User: The target is bacterial glycine cleavage system H protein.

Target sequence: MSVPTNLRYTEDHEWVKLEDGKAVIGITEFAQSELGDIVFVELPAVGDEIGAGESFGSVESVKTVSELYLPIAGKILEVNENLEDSPELVNESPYEQAWMVVVEPANEADVESLLTAEQYQEAIAE

Starting binder: SEEEKKRRLRAVHGDERAVARPYRGLMEEVDKIKDPKKRERLRRELERIMEEFLPIFRRMVRRIKAL

Modelled complex:
Amino acid sequence: MSVPTNLRYTEDHEWVKLEDGKAVIGITEFAQSELGDIVFVELPAVGDEIGAGESFGSVESVKTVSELYLPIAGKILEVNENLEDSPELVNESPYEQAWMVVVEPANEADVESLLTAEQYQEAIAE
Amino acid sequence: SEEEKKRRLRAVHGDERAVARPYRGLMEEVDKIKDPKKRERLRRELERIMEEFLPIFRRMVRRIKAL
């Protein structure tokens, strides 16, 4: 199971990429494999302010509906509108095409408290 | 056109959700079965049915995207 080394992770299987002071967020390859075929993605509105660990949306698979939790507090700057028409991208390209939201962090340093790739790999191996 | 492809993709995924919801409802009822052997047998049977049915939607999605 590939776990990119340049990202940070949560125990709820969200990933975070910090780029130019903004946080790009999605779910991991592990999460999509456990969920199965993704048929719907619900995302927040641009401008929403959401706290760390609060729900920012949900994913619906054939098996279940799962909440998405924001890894760090911030304001939603962008949502990936392609996931409305192509939720299957979450299965096909979880780290590239299926980014979900771009967030302006309340405190950029909060990313440093998230799991590293190594820590996340140990968490999903258990 | 790209707009027409998007409309067709939304329709296929809408149908996929319409199948997935009753399936999840049935799985919720199966999870309430107290006999663990019967529960697991029925869960596997439902999963097998859906594993055969749902790939049709992903095939349709791929074909629409290739237009």
């Amino acid at each position: 199971m590939s776990v990119p080394t340049n990202l940070r992770y949560t125990e709820d299987h969200e990933w975070v990429k910090l780029e130019d002071g903004k946080a790009v967020i999605g779910i991991t390859e592990f999460a999509q494999s456990e969920l199965g075929d993704i048929v719907f993605v619900e995302l927040p509105a641009v401008g929403d302010e959401i706290g760390a660990g609060e729900s920012f949306g949900s994913v619906e698979s054939v098996k279940t509906v799962s909440e998405l939790y924001l890894p760090i507090a911030g304001k939603i700057l962008e949502v990936n509108e392609n996931l409305e028409d192509s939720p299957e991208l979450v299965n096909e390209s979880p780290y590239e095409q299926a980014w979900m939201v771009v967030v302006e962090p309340a405190n950029e340093a909060d990313v440093e408290s998230l799991l590293t790739a190594e820590q996340y790999q140990e968490a999903i191996a258990e | 056109s790209e707009e027409e492809k998007k409309r067709r993709l939304r329709a296929v995924h809408g149908d996929e959700r319409a199948v997935a919801r009753p399936y999840r409802g049935l799985m919720e009822e199966v999870d309430k079965i107290k006999d663990p052997k019967k529960r697991e047998r029925l869960r596997r049977e439902l999963e097998r049915i859906m594993e055969e049915f749902l790939p049709i939607f992903r095939r349709m999605v791929r074909r629409i995207k290739a237009l």

Reply: Every structure, gain and loss described here is computed rather than measured.

User: The first candidate pairs E16R with R24V in the binder. E16 touches target V39, near the like-charged D37. R24 lies against target E60, V62, K63 and T64, salt-bridging E60 and hydrogen-bonding to the S61 backbone. What happens?

Reply: A large predicted loss, with no reliable placement of the binder. Valine cannot reproduce arginine's polar contacts, but either mutation could be responsible.

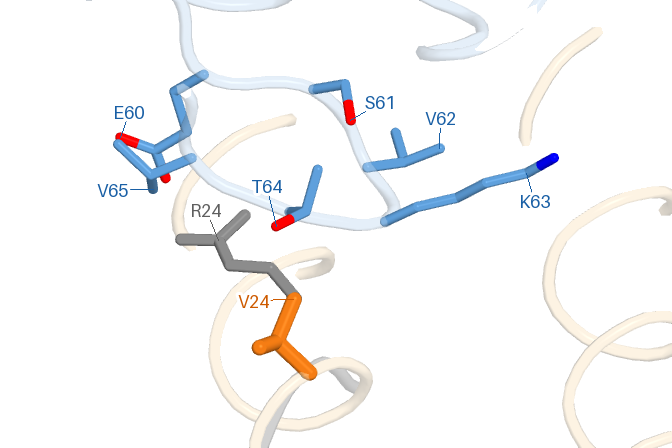
R24V, with the old side chain gray, the new one orange, and target residues E60 to V65 blue. These views use one predicted model apiece and draw its polar contacts as dashes; the description keeps to bonds found in a majority of the models.

User: What about A20K? The alanine rests against target V62.

Reply: The predicted effect is strongly negative. No dependable binding position emerges, perhaps because a long, charged lysine fits poorly so close to a hydrophobic valine.

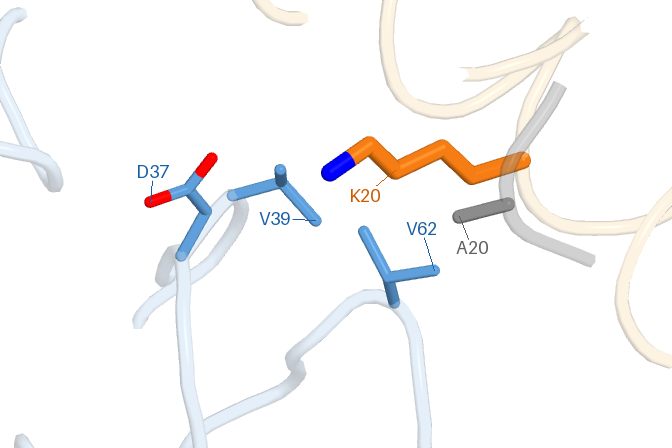
A20K beside target D37, V39 and V62.

User: And L9H with R24T? L9 touches target D85, while R24 reaches along the target's E60 to T64 stretch.

Reply: This gives a large predicted loss and an uncertain complex. Threonine is probably too short to span that stretch, though L9H may also contribute.

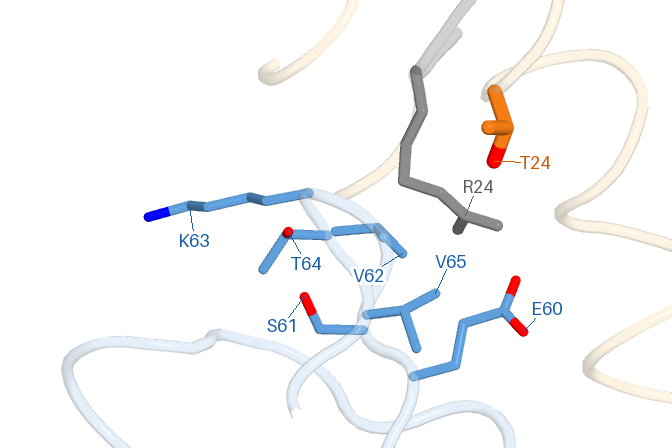
R24T beside target residues E60 to V65.

User: R24P changes that same arginine, together with R58V. R58 salt-bridges target D37, touches E88, and hydrogen-bonds to N91 and the I38 backbone. How does the pair fare?

Reply: The predicted loss is large, and the binder has no settled placement. Two positive charges facing acidic residues disappear, and proline may distort the first helix; these effects cannot be separated.

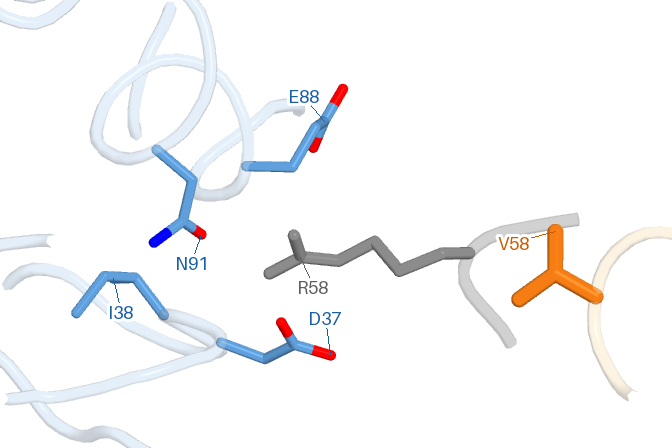
R58V overlaid on the earlier design's pose, with target D37, I38, E88 and N91.

User: Suppose R58V comes with V61L instead? Both sit on the binder's second helix and touch target E88.

Reply: The predicted effect is strongly negative, leaving no trustworthy contacts to inspect. Losing the charge opposite target D37 is a plausible cause, as is leucine's added bulk.

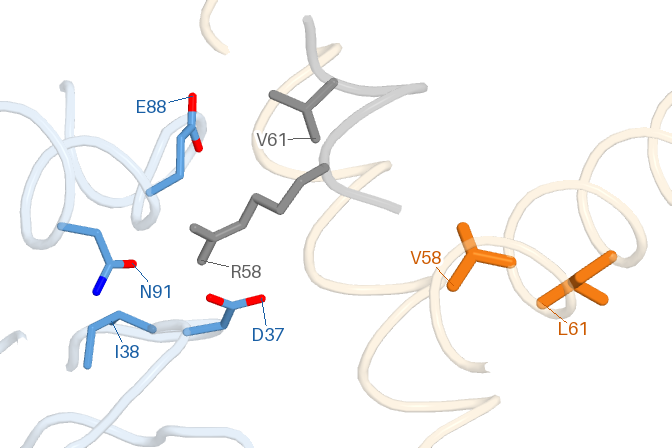
R58V and V61L overlaid on the earlier design's pose, with target D37, I38, E88 and N91.

User: What does R58K do alone, replacing the arginine paired with target D37?

Reply: It brings a large predicted gain and becomes the incumbent. K58 keeps that salt bridge but drops the contacts with target I38, E88 and N91. Binder E16 also no longer sits near target D37, so lysine may preserve the useful attraction while allowing less repulsion.

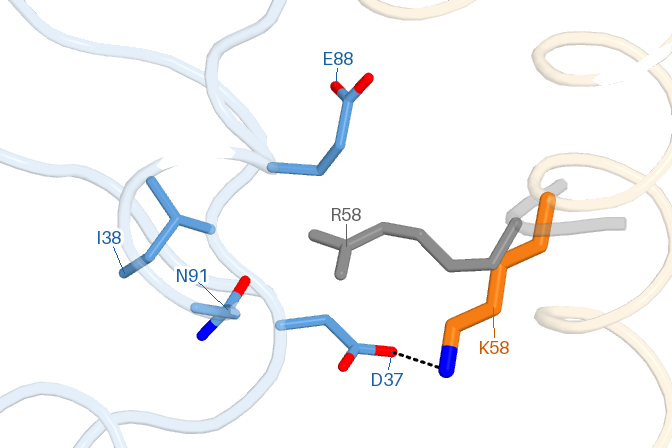
R58K beside target D37, I38, E88 and N91.

User: On that incumbent, H13 touches target P87 and hydrogen-bonds to E88. What about H13W?

Reply: A large predicted loss follows, without a credible docked arrangement. Tryptophan's double ring may be too big to fit against the proline while keeping the hydrogen bond.

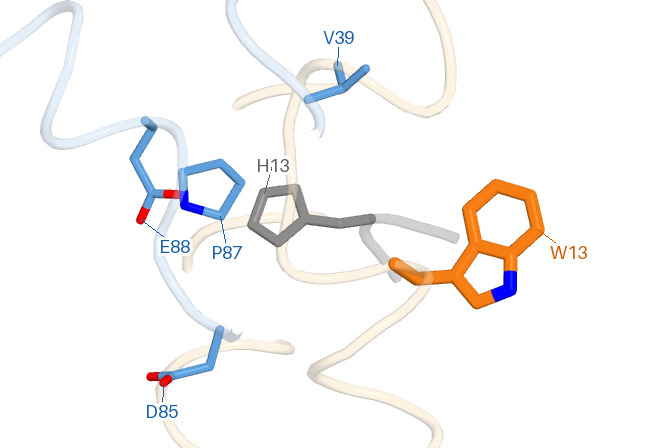
H13W overlaid on the earlier design's pose, with target V39, D85, P87 and E88.

User: And K6H, where the lysine lies against target D85?

Reply: The predicted effect is negative. H6 touches and hydrogen-bonds to D85, binder R10 trades packing there for a salt bridge, and binder H13 gains a hydrogen bond to the D85 backbone. These additions do not explain the loss; removing a positive charge beside an acidic helix might.

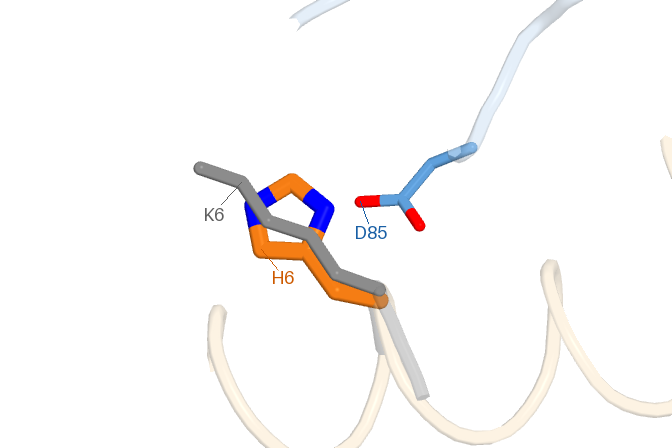
K6H beside target D85.

User: How about A18E with P55G? Neither original residue makes lasting contact with the target.

Reply: The pair yields a predicted gain, and both mutations join the incumbent. Neither new residue engages the target consistently, but binder L54 now touches target D37, while binder Y23 loses target V62. Removing proline might relax the second helix, although neither mutation can be credited alone.

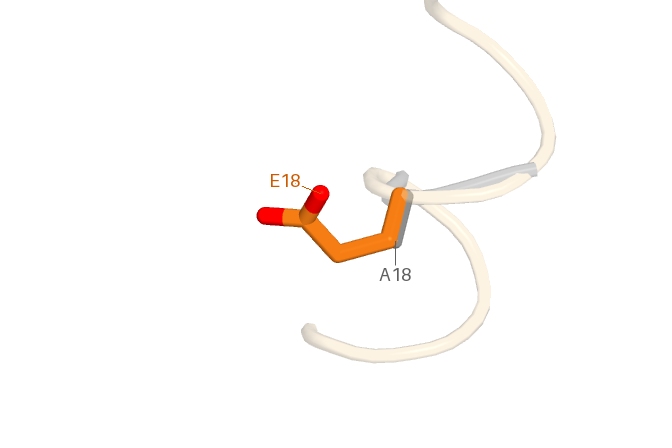
A18E, with no target residue close enough to be drawn.

User: With L54 now against target D37 and V62, what does L54Y do?

Reply: It causes a large predicted loss. Y54 keeps only the V62 contact, suggesting that a rigid aromatic ring fits this space poorly.

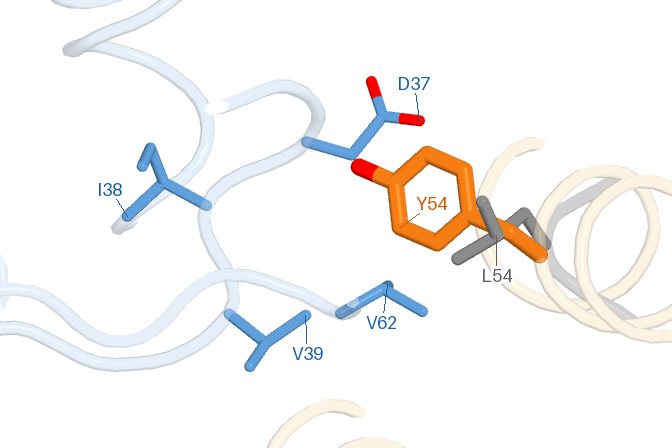
L54Y beside target D37, I38, V39 and V62.

User: And L54M, replacing the same leucine by target D37 and V62?

Reply: The predicted effect is positive, so the incumbent takes on M54. It touches the same residues, and the contacts alone do not explain the gain. Flexible, unbranched methionine may settle between them more comfortably.

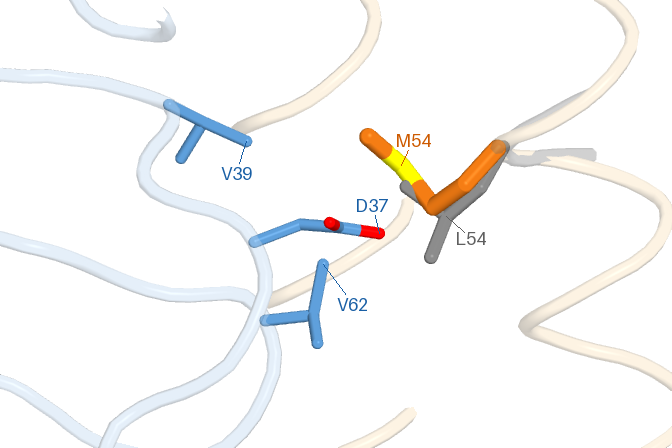
L54M beside target D37, V39 and V62.

User: R24 still salt-bridges target E60 and lies along the neighbouring loop. What happens with R24D alone?

Reply: There is a large predicted loss, and the binder cannot be placed with confidence. Aspartate is short and probably repels E60. This candidate shows that position 24 matters by itself in the predictions.

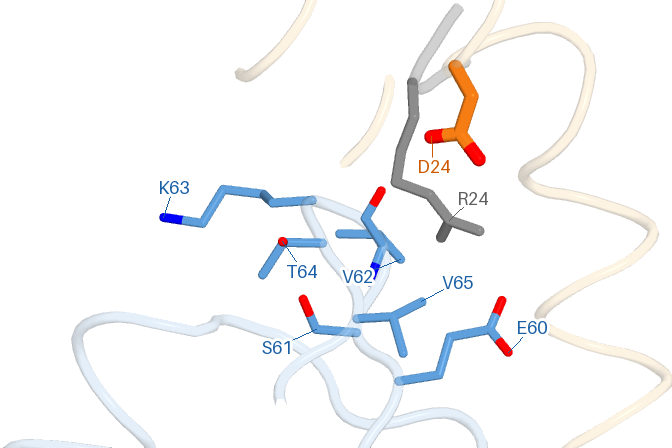
R24D overlaid on the earlier design's pose, with target residues E60 to V65.

User: R17 lies across target strand residues V39, F40 and E60, forming a salt bridge with E60. What about R17K?

Reply: That is a predicted loss. K17 keeps the packing but not the salt bridge, and binder R21 pairs with target E60 instead. Arginine's longer reach and broad charged tip probably let it do both jobs at once.

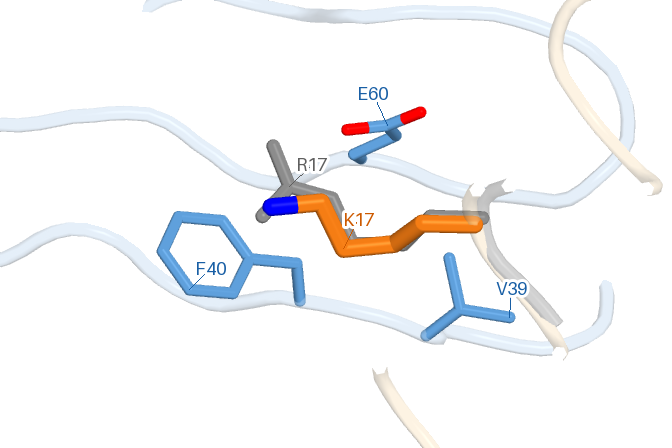
R17K beside target V39, F40 and E60.

User: H13 now hydrogen-bonds to the target's D85 backbone and E88 while touching P87. How does H13R fare?

Reply: Its predicted effect is strongly negative. R13 retains the backbone bond and proline contact and salt-bridges target E88, so the contacts offer no clear explanation. As with tryptophan, a larger side chain may fit less well than compact histidine.

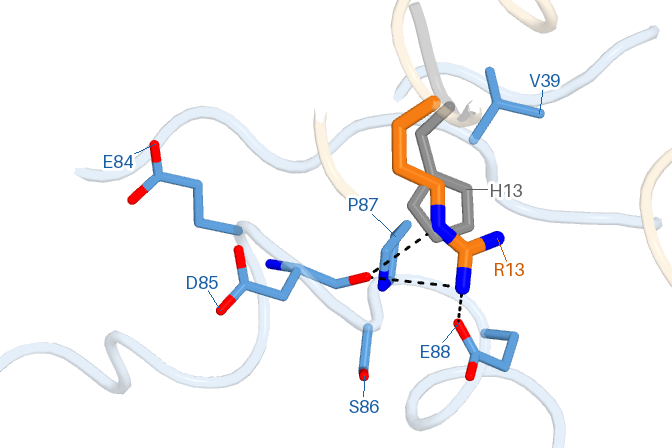
H13R beside target V39 and E84 to E88.

User: In the incumbent, Y23 touches target V62 again. What does Y23F change?

Reply: It produces a large predicted loss. F23 has no persistent target contact, and binder M54 loses target D37. Only a hydroxyl is removed, so that group may help position the ring and nearby side chains.

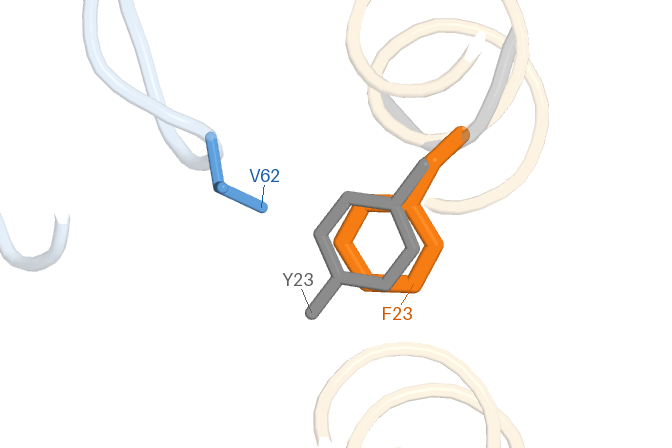
Y23F beside target V62.

User: What about H13D with R24Y? H13 meets target D85, P87 and E88, and R24 covers the target's E60 to T64 stretch.

Reply: Together their predicted effect is strongly negative, with no convincing bound arrangement. Aspartate brings negative charge to an acidic patch, and tyrosine cannot salt-bridge target E60. Either could account for it.

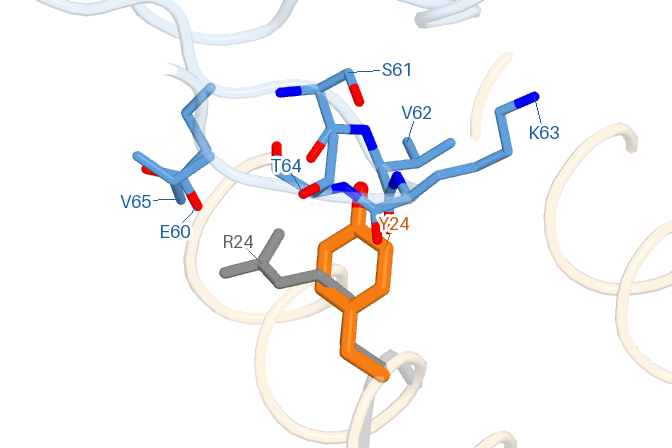
R24Y overlaid on the earlier design's pose, with target residues E60 to V65.

User: And A20Y with Y23W, where both original residues touch target V62?

Reply: The result is a large predicted loss. Y20 reaches target V39 and V62, but W23 makes no stable contact. Binder R17 loses target V39, while binder R24 loses target T64 and gains a hydrogen bond to the V62 backbone. The added bulk may displace both arginines, though neither mutation is isolated.

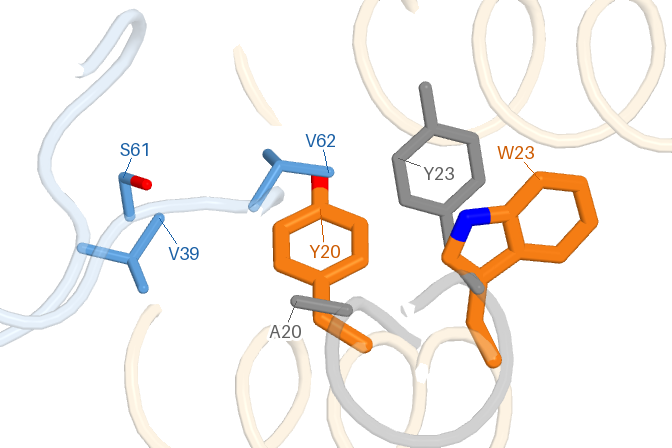
A20Y and Y23W beside target V39, S61 and V62.

User: Which design comes out best overall?

Reply: The incumbent carrying A18E, L54M, P55G and R58K, a large predicted gain over the start with a confidently modelled interface.

Its sequence: SEEEKKRRLRAVHGDEREVARPYRGLMEEVDKIKDPKKRERLRRELERIMEEFMGIFKRMVRRIKAL

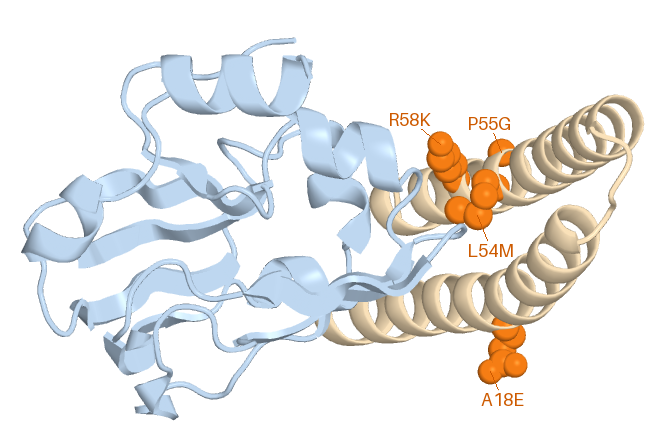
The whole final complex, with the target pale blue, the binder pale orange, and side chains that differ from the start as orange spheres.

User: What does this target want from a binder?

Reply: The predictions favor well-placed positive charges facing its acidic residues, and close hydrophobic packing around its V62.

On the binder's first helix, they favor arginines at 17 and 24, both pairing with target E60, and a compact histidine at 13, hydrogen-bonding beside target P87. Binder K6, L9 and R10 rest against target D85. On the second helix, lysine is preferred to arginine at 58, opposite target D37, while binder K65 pairs with target E88.

Binder A20, Y23, M50 and M54 surround target V62. Here the predictions favor a small residue at 20, tyrosine at 23 and flexible methionine at 54. Away from direct contact, binder E18 and G55 are supported only as a pair.

They argue against negative charge at 24, larger residues at 13 or 20, and tyrosine at 54. Similar side chains are not interchangeable either: replacing arginine with lysine is a predicted gain at 58 but a predicted loss at 17.